Editing a minibinder against a four-helix bundle protein

The surface covered by the binder lay along helices near the two ends of its target, a four-helix bundle protein from the Parcubacteria group. It consisted of a nonpolar patch of alanine, leucine and proline, bordered by charged and polar side chains.

Target sequence: MIKDVTDLHVYQRSMALILPMKRLVSLLPKNEYTMRDQCTKTMYRIPATIAEGWGKKHSEKEFKRFLEMALGSSDEIITHVRMVNICKFSRVKPETCDALIREYKIVSKELTNLIKKWKNFQ

Starting sequence of the 64-residue binder: QINYMTEAQTEIIISYVRYYINQGYSKEKARAILSKRADDSEEEMKQKYKRAIKLIDKVYKEAQ

Folding the sequences together gives this model.
Amino acid sequence: MIKDVTDLHVYQRSMALILPMKRLVSLLPKNEYTMRDQCTKTMYRIPATIAEGWGKKHSEKEFKRFLEMALGSSDEIITHVRMVNICKFSRVKPETCDALIREYKIVSKELTNLIKKWKNFQ
Amino acid sequence: QINYMTEAQTEIIISYVRYYINQGYSKEKARAILSKRADDSEEEMKQKYKRAIKLIDKVYKEAQ
């Protein structure tokens, strides 16, 4: 029974990915201000947007709108991690980027499924 | 800091365990969540979840 946003699996996954993403950001050169900032903002935006949509869940249209915004942010962070991987920073292993991309693809799939299956959405 | 000598995907799954610890989940609850995810996963990912499950006791003990 889902009683709180913390019961949503996609919320749990997006929250649990914060620490691995912060670790990745910590390995970027400190002068990469834009890349560090964009990764950080986008990683926080995903679960925050899901939670905001949860507060509007009585409206199918509004909940789905926020879930779609979170999906866009999930797809965005996938591209951010690809950008990190292209730069070949010495402290960043390609395998770490690949694993994070795989996990955020799961976030995107879970959001897509939640958008499709949310009940009482006429 | 635990050195698991594992590939990057398994290390990320172990970070889910650290998140569950931070949320106050029991070890049994964390194992159940990972087991269900393993059951729902294709073989490659299933094995990574199974590897992480074998490490749950160590991760919980280290967090104390």

The binder's first helix supplied most of the starting contacts. Its I12 rested on target P20, A99, L100 and E103, with binder A8 and Q9 to one side and binder S15, Y16 and Y19 to the other. The third helix met target R13 and R102.

Each step edited the parent, meaning the best design so far. Edited positions belong to the binder, as do all residues not identified as the target's. The structures and binding effects described here may be plausible, but all were computed and none was measured.

Step 1. Changing Q to V at position 9 and R to A at position 37 reduced predicted binding. In the parent, Q9 on the first helix lay against target A99 and hydrogen-bonded to target E103, a bond that a valine side chain cannot make. Alanine removed a positive charge on the second helix near target R13. The variant could not be placed reliably on the target, and the effects of the two edits could not be separated.

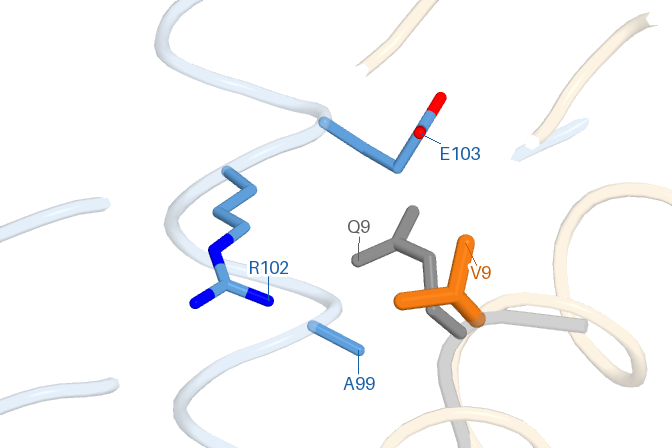
Q to V at position 9 is shown with target A99, R102 and E103, with the old side chain in gray, the new one in orange and target residues in blue. Each close-up shows one of several predicted models, with close polar atoms joined by dashes; some don't hold up in repeat predictions, and the text doesn't count them.

Step 2. With Y to H at position 49, the design came out behind in the prediction. Y49, on the third helix, had formed a hydrogen bond with target R13. Histidine is shorter and may have been unable to put an acceptor where the tyrosine hydroxyl had been, although the modelled complex was too uncertain to show this.

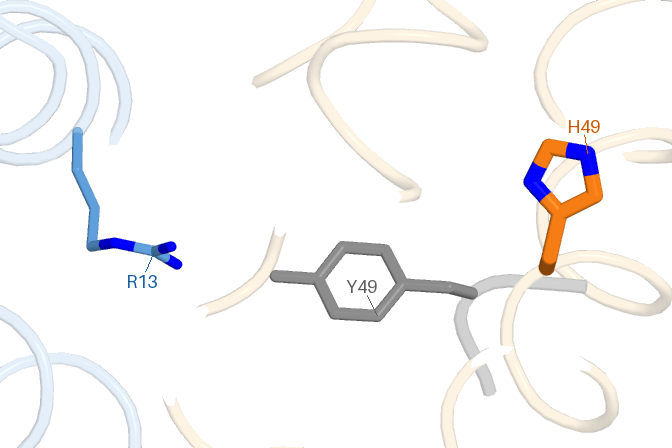
Y to H at position 49 is shown beside target R13, with the variant laid onto the parent's pose.

Step 3. The pairing of Q to T at position 9 with Y to T at position 16 was predicted to be harmful. Both original residues hydrogen-bonded to target E103, and Y16 also bonded to target R13 while covering target A16 and L17. No dependable binding arrangement emerged. Threonine's short reach and modest helix propensity could have mattered at either position.

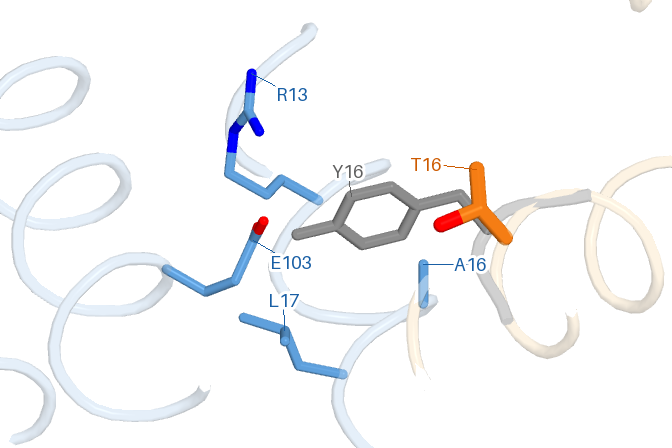
Y to T at position 16 is shown with target R13, A16, L17 and E103.

Step 4. After A to T at position 8 and Q to H at position 9, the modelled interface deteriorated. Binder H9 preserved the hydrogen bond to target E103 and lay against target A99, R102 and E103. T8, however, lost the contacts that alanine had made with target E95 and T96. This suggested a poor fit for the branched side chain, though neither edit was tried alone. The starting design remained the parent.

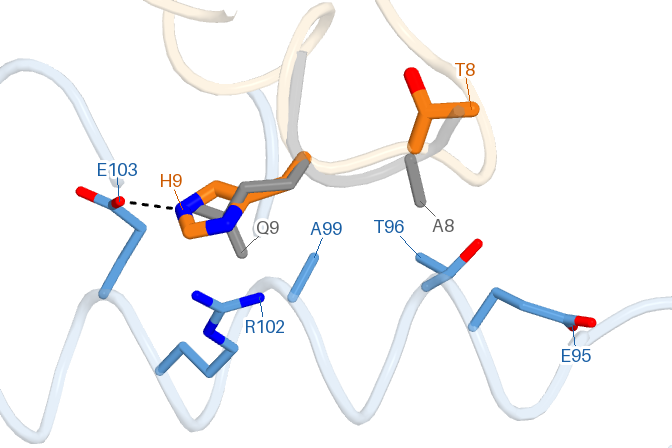
Q to H at position 9 and A to T at position 8 are shown with target E95, T96, A99, R102 and E103.

Step 5. Changing Y to F at position 20 and K to Y at position 48 improved predicted binding. K48 had held a positive charge near target R102, whereas the neutral Y48 hydrogen-bonded to target R13 and E103 and rested against the latter. F20 only grazed target Q12, where Y20 had made no lasting contact. Elsewhere, R37 gained hydrogen bonds to target H9 and Q12, Q9 left target A99, and Y16 lost its bond to target R13 and its contact with target L17. Trading charge repulsion for hydrogen bonds was a plausible source of the gain, but the credit belonged to the pair. Both edits were carried forward.

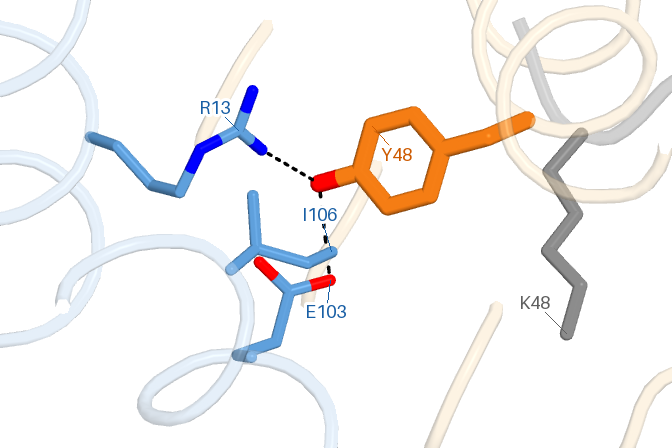
K to Y at position 48 is shown with target R13, E103 and I106, with the old binder laid onto the new pose.

Step 6. The single edit R to Q at position 37 brought a large predicted loss. The arginine had leaned on target H9 and hydrogen-bonded to both that residue and target Q12. With glutamine, the binder's placement became uncertain. Arginine's length and multiple hydrogen-bond donors probably let it join these polar residues in a way the shorter amide could not.

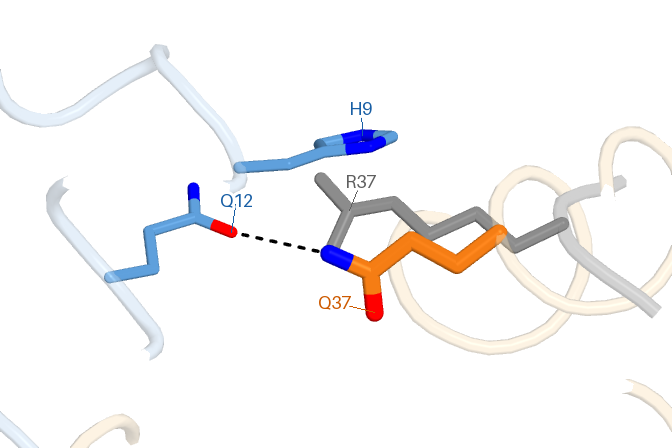
R to Q at position 37 is shown with target H9 and Q12.

Step 7. Changing E to Y at position 11 left the design far behind in the prediction. E11, on the first helix, had only brushed target R23. The tyrosine settled against target P20 and R23, and A8 gained contact with target T96, so the contacts did not explain the result. Losing a negative charge near the target's arginine was one possible cause.

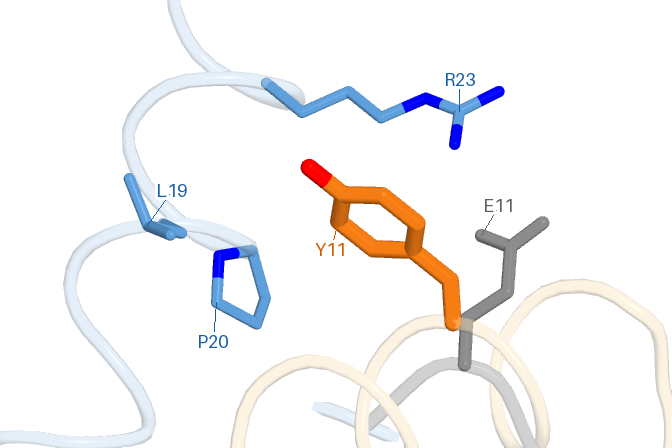
E to Y at position 11 is shown with target L19, P20 and R23.

Step 8. The edit I to M at position 12 was predicted to be helpful. Methionine touched the same target residues as isoleucine, namely P20, A99, L100 and E103. Meanwhile, Y48 gained contact with target I106, and Y16 drew away from target A16. A flexible, unbranched side chain may have fitted this largely nonpolar patch more closely. The variant became the parent.

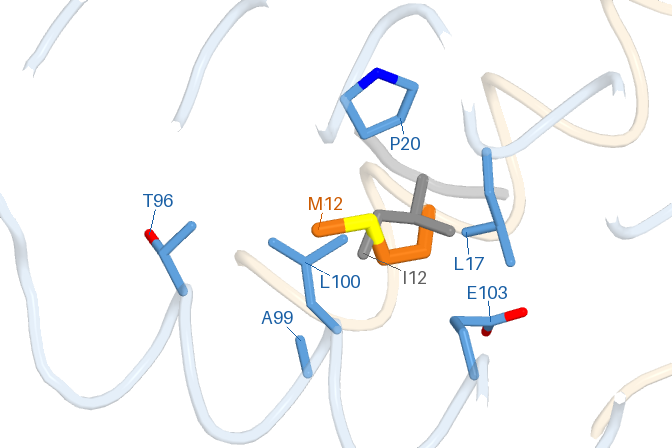
I to M at position 12 is shown with target L17, P20, T96, A99, L100 and E103.

Step 9. Predicted binding was greatly reduced by A to T at position 8 together with Y to Q at position 19. A8 had sat against target E95, with a hydrogen bond involving the backbone, while Y19 covered target Q12, M15 and A16. The variant had no trustworthy placement. Adding a branch near one end of the first helix, removing a ring near the other, or both may have unsettled its fit.

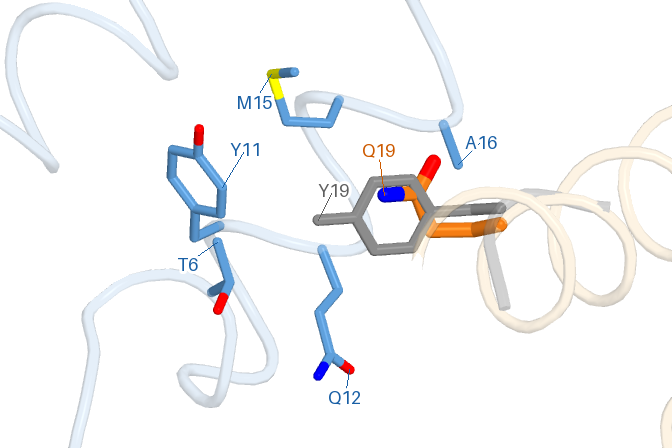
Y to Q at position 19 is shown on the parent's pose with target T6, Y11, Q12, M15 and A16.

Step 10. Combining Y to V at position 16 with E to D at position 44 gave a predicted loss. Y16 had rested on target R13, but the smaller valine scarcely reached target R13 and A16. On the third helix, D44 kept the negative charge of E44 without its salt bridge to target R102. Both shortened side chains gave up contact, and this step alone could not show which mattered.

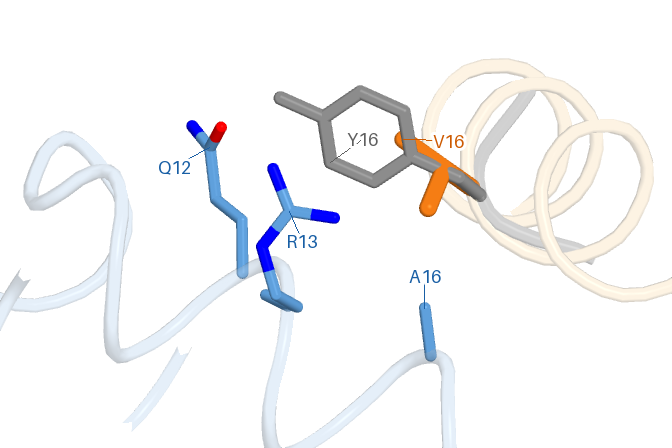
Y to V at position 16 is shown with target Q12, R13 and A16.

Step 11. With F to N at position 20, the modelled interface deteriorated sharply. Both residues made only glancing contact with target Q12, and elsewhere Q9 lost a contact with target R102. These small differences hardly accounted for the result. The ring may have supported the binder's own structure, or asparagine, a poor helix former, may have weakened the first helix.

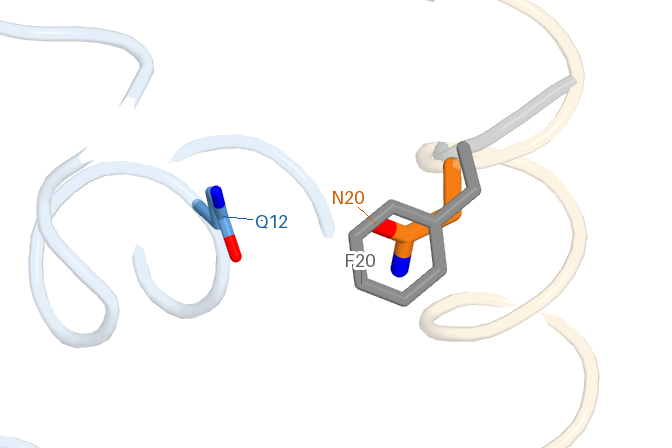
F to N at position 20 is shown beside target Q12.

Step 12. The edits Y to E at position 16 and Y to H at position 48 were together predicted to be very harmful. Both tyrosines had lain against target R13. Y48 also hydrogen-bonded to target R13 and E103 and touched target I106. Although glutamate could in principle pair with an arginine, no reliable complex was obtained. The smaller replacements perhaps failed to reproduce the packing and reach of the tyrosines.

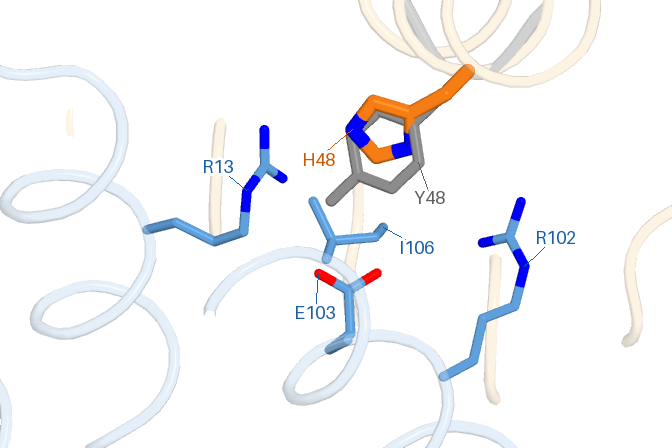
Y to H at position 48 is shown on the parent's pose with target R13, R102, E103 and I106.

Step 13. Changing M to K at position 12 greatly reduced predicted binding. Methionine had occupied the patch formed by target P20, A99, L100 and E103, and the lysine variant found no well-defined position on the target. Both side chains are long and flexible, so the likely cost was burying a charge against nonpolar residues, even with target E103 nearby.

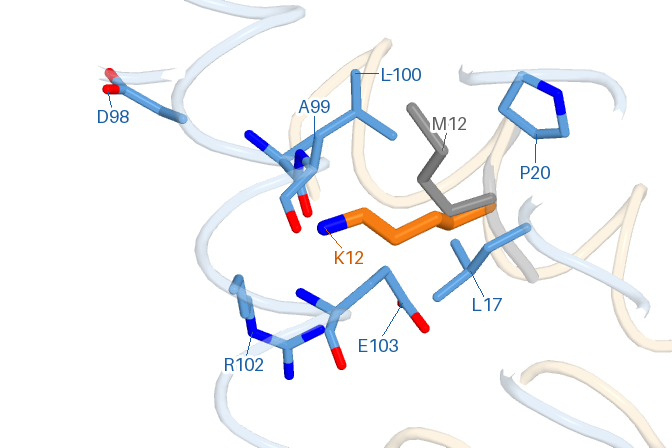
M to K at position 12 is shown on the parent's pose among target residues including P20, A99, L100 and E103.

Step 14. A variant with A to Y at position 8 and E to Q at position 44 came out behind in the prediction. Y8 spread across target K93, E95 and T96 but lacked the backbone hydrogen bond to target E95 seen with alanine. The neutral Q44 lost the salt bridge to target R102 and found no other steady partner. Either edit could have been responsible.

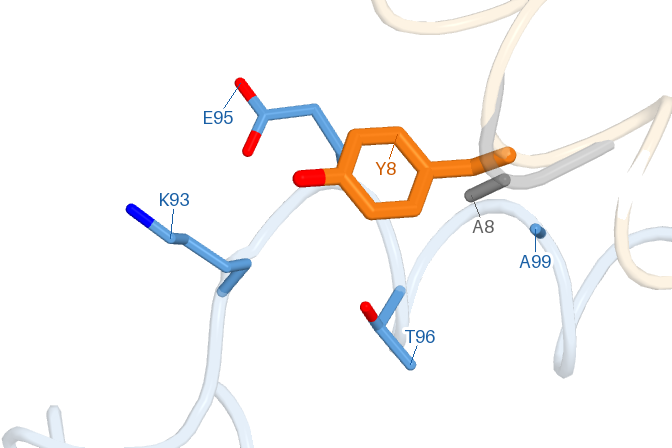
A to Y at position 8 is shown with target K93, E95, T96 and A99.

Step 15. Changing Y to M at position 16 and R to I at position 37 produced a large predicted loss. The edits removed the ring resting on target R13 and the group that hydrogen-bonded to target H9 and Q12, and the binder's position was left unresolved. Isoleucine has no polar side-chain atoms, so the result agreed with step 6, although methionine might also have contributed.

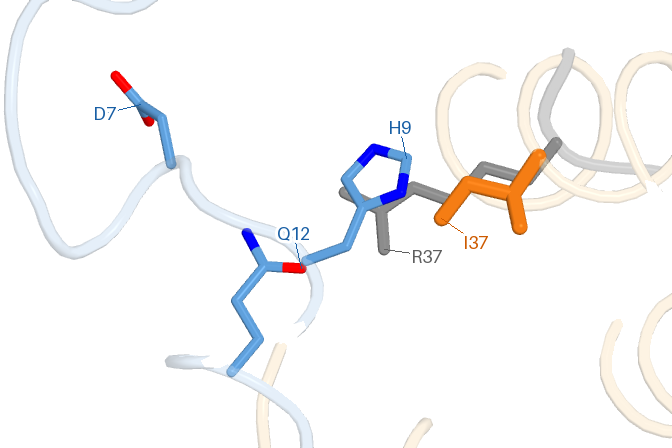
R to I at position 37 is shown on the parent's pose with target D7, H9 and Q12.

Step 16. Following F to I at position 20 and R to K at position 37, the modelled interface deteriorated greatly. Lysine retained the positive charge, along with the packing and hydrogen bond at target H9, but lost the bond to target Q12. I20 made no steady contact. Charge alone may have been insufficient at position 37, but step 11 had shown that replacing F20 could itself be costly.

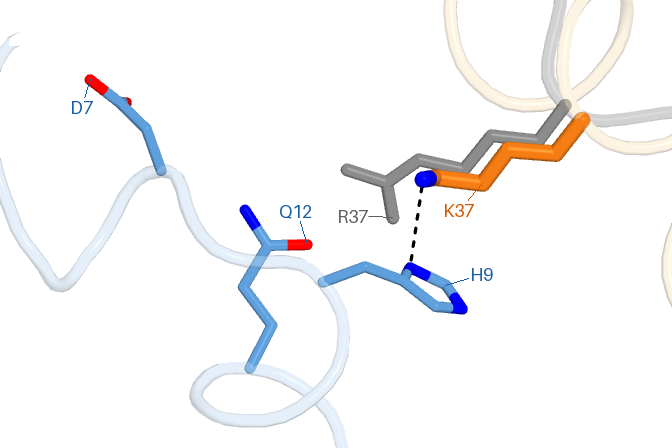
R to K at position 37 is shown with target D7, H9 and Q12.

Step 17. Pairing Y to Q at position 16 with R to Y at position 37 put the design far behind in the prediction. Both new side chains could form hydrogen bonds, yet the complex was too uncertain for contacts to be assigned. Polarity apparently did not suffice to replace the combination of a ring on target R13 and an arginine spanning target H9 and Q12.

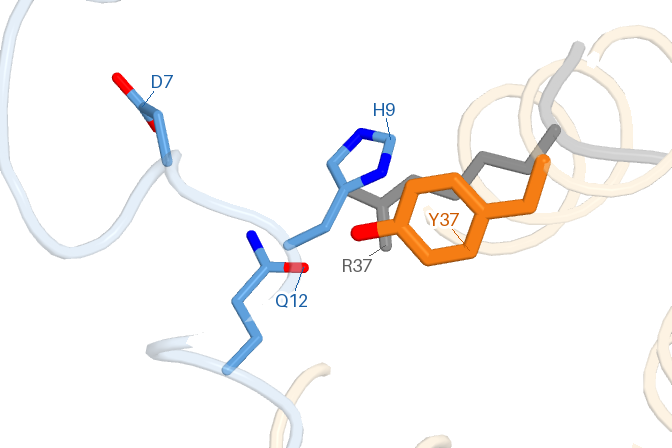
R to Y at position 37 is shown on the parent's pose with target D7, H9 and Q12.

Step 18. The edits Y to H at position 19 and E to D at position 44 yielded a predicted gain. H19 kept the contacts with target Q12, M15 and A16, while D44 again gave up the salt bridge to target R102. Binder Q23 now touched target T6 and hydrogen-bonded to its backbone, and Y25, in the following loop, bonded to target D7. The smaller ring may have let this end of the helix approach more closely, though it was not tried alone. The salt bridge was dispensable here, which pointed toward valine as the problem in step 10. Both edits entered the parent.

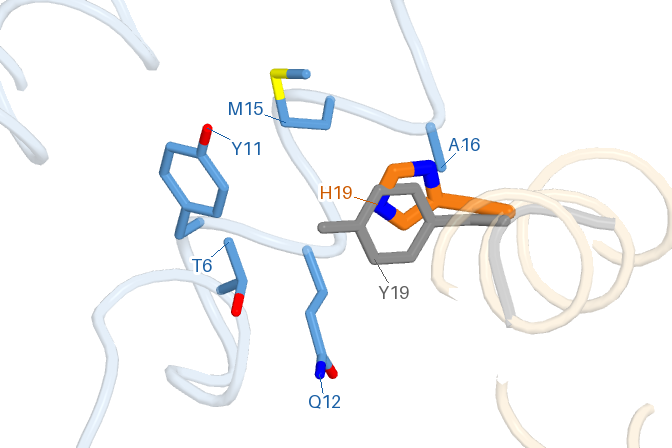
Y to H at position 19 is shown with target T6, Y11, Q12, M15 and A16.

Step 19. With T to S at position 6, predicted binding was essentially unchanged. This loop position made no lasting contact with the target in either form, so the missing methyl group presumably mattered little. The parent was retained.

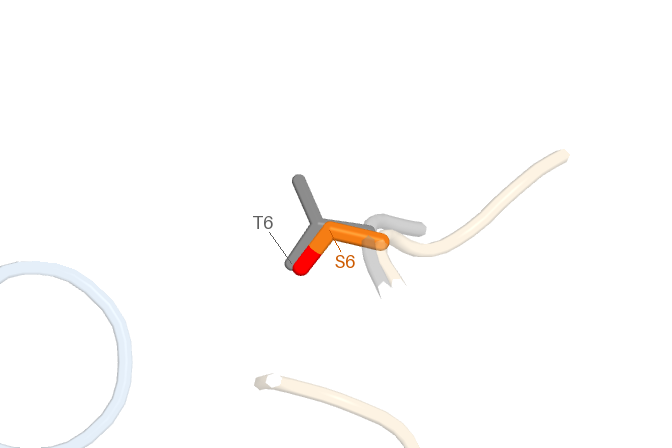
T to S at position 6 is shown, with no target residue close enough to be drawn.

The best design overall came from step 18. It carried I to M at position 12, Y to H at position 19, Y to F at position 20, E to D at position 44 and K to Y at position 48. It came out far ahead of the start in the prediction, with a confidently modelled interface.

Final sequence: QINYMTEAQTEMIISYVRHFINQGYSKEKARAILSKRADDSEEDMKQYYKRAIKLIDKVYKEAQ

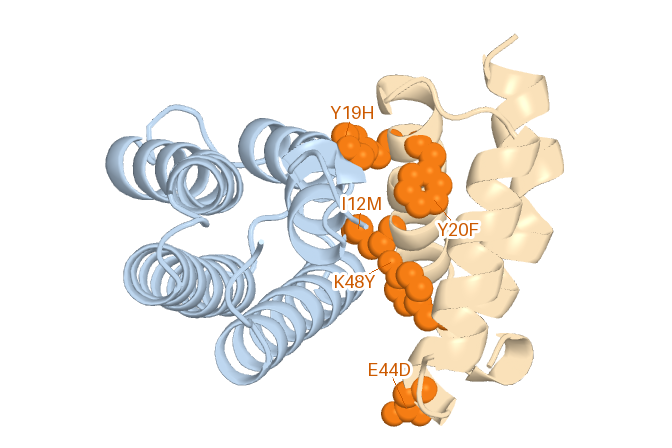
The whole final complex is shown with the target in pale blue, the binder in pale orange and the side chains that differ from the start as orange spheres.

Against this target, the predictions favored nonpolar packing surrounded by hydrogen bonds. On the patch around target P20, A99 and L100, they preferred a flexible, uncharged methionine at position 12. They favored arginine at position 37 to span target H9 and Q12, and tyrosines at positions 16, 48 and 49 around target R13, with Y48 also reaching target E103 and I106. Alanine at position 8 and a compact ring at position 19 were supported only by paired edits. S15, Q23, Y25 and M45 completed the interface but were never varied.

The predictions argued against placing a positive charge at position 12 and against replacing R37 or the tyrosines around target R13. They also favored keeping E11 and F20, despite how lightly these touched the target, and gave no support to adding bulky rings at positions 8 or 11 merely to enlarge the contact.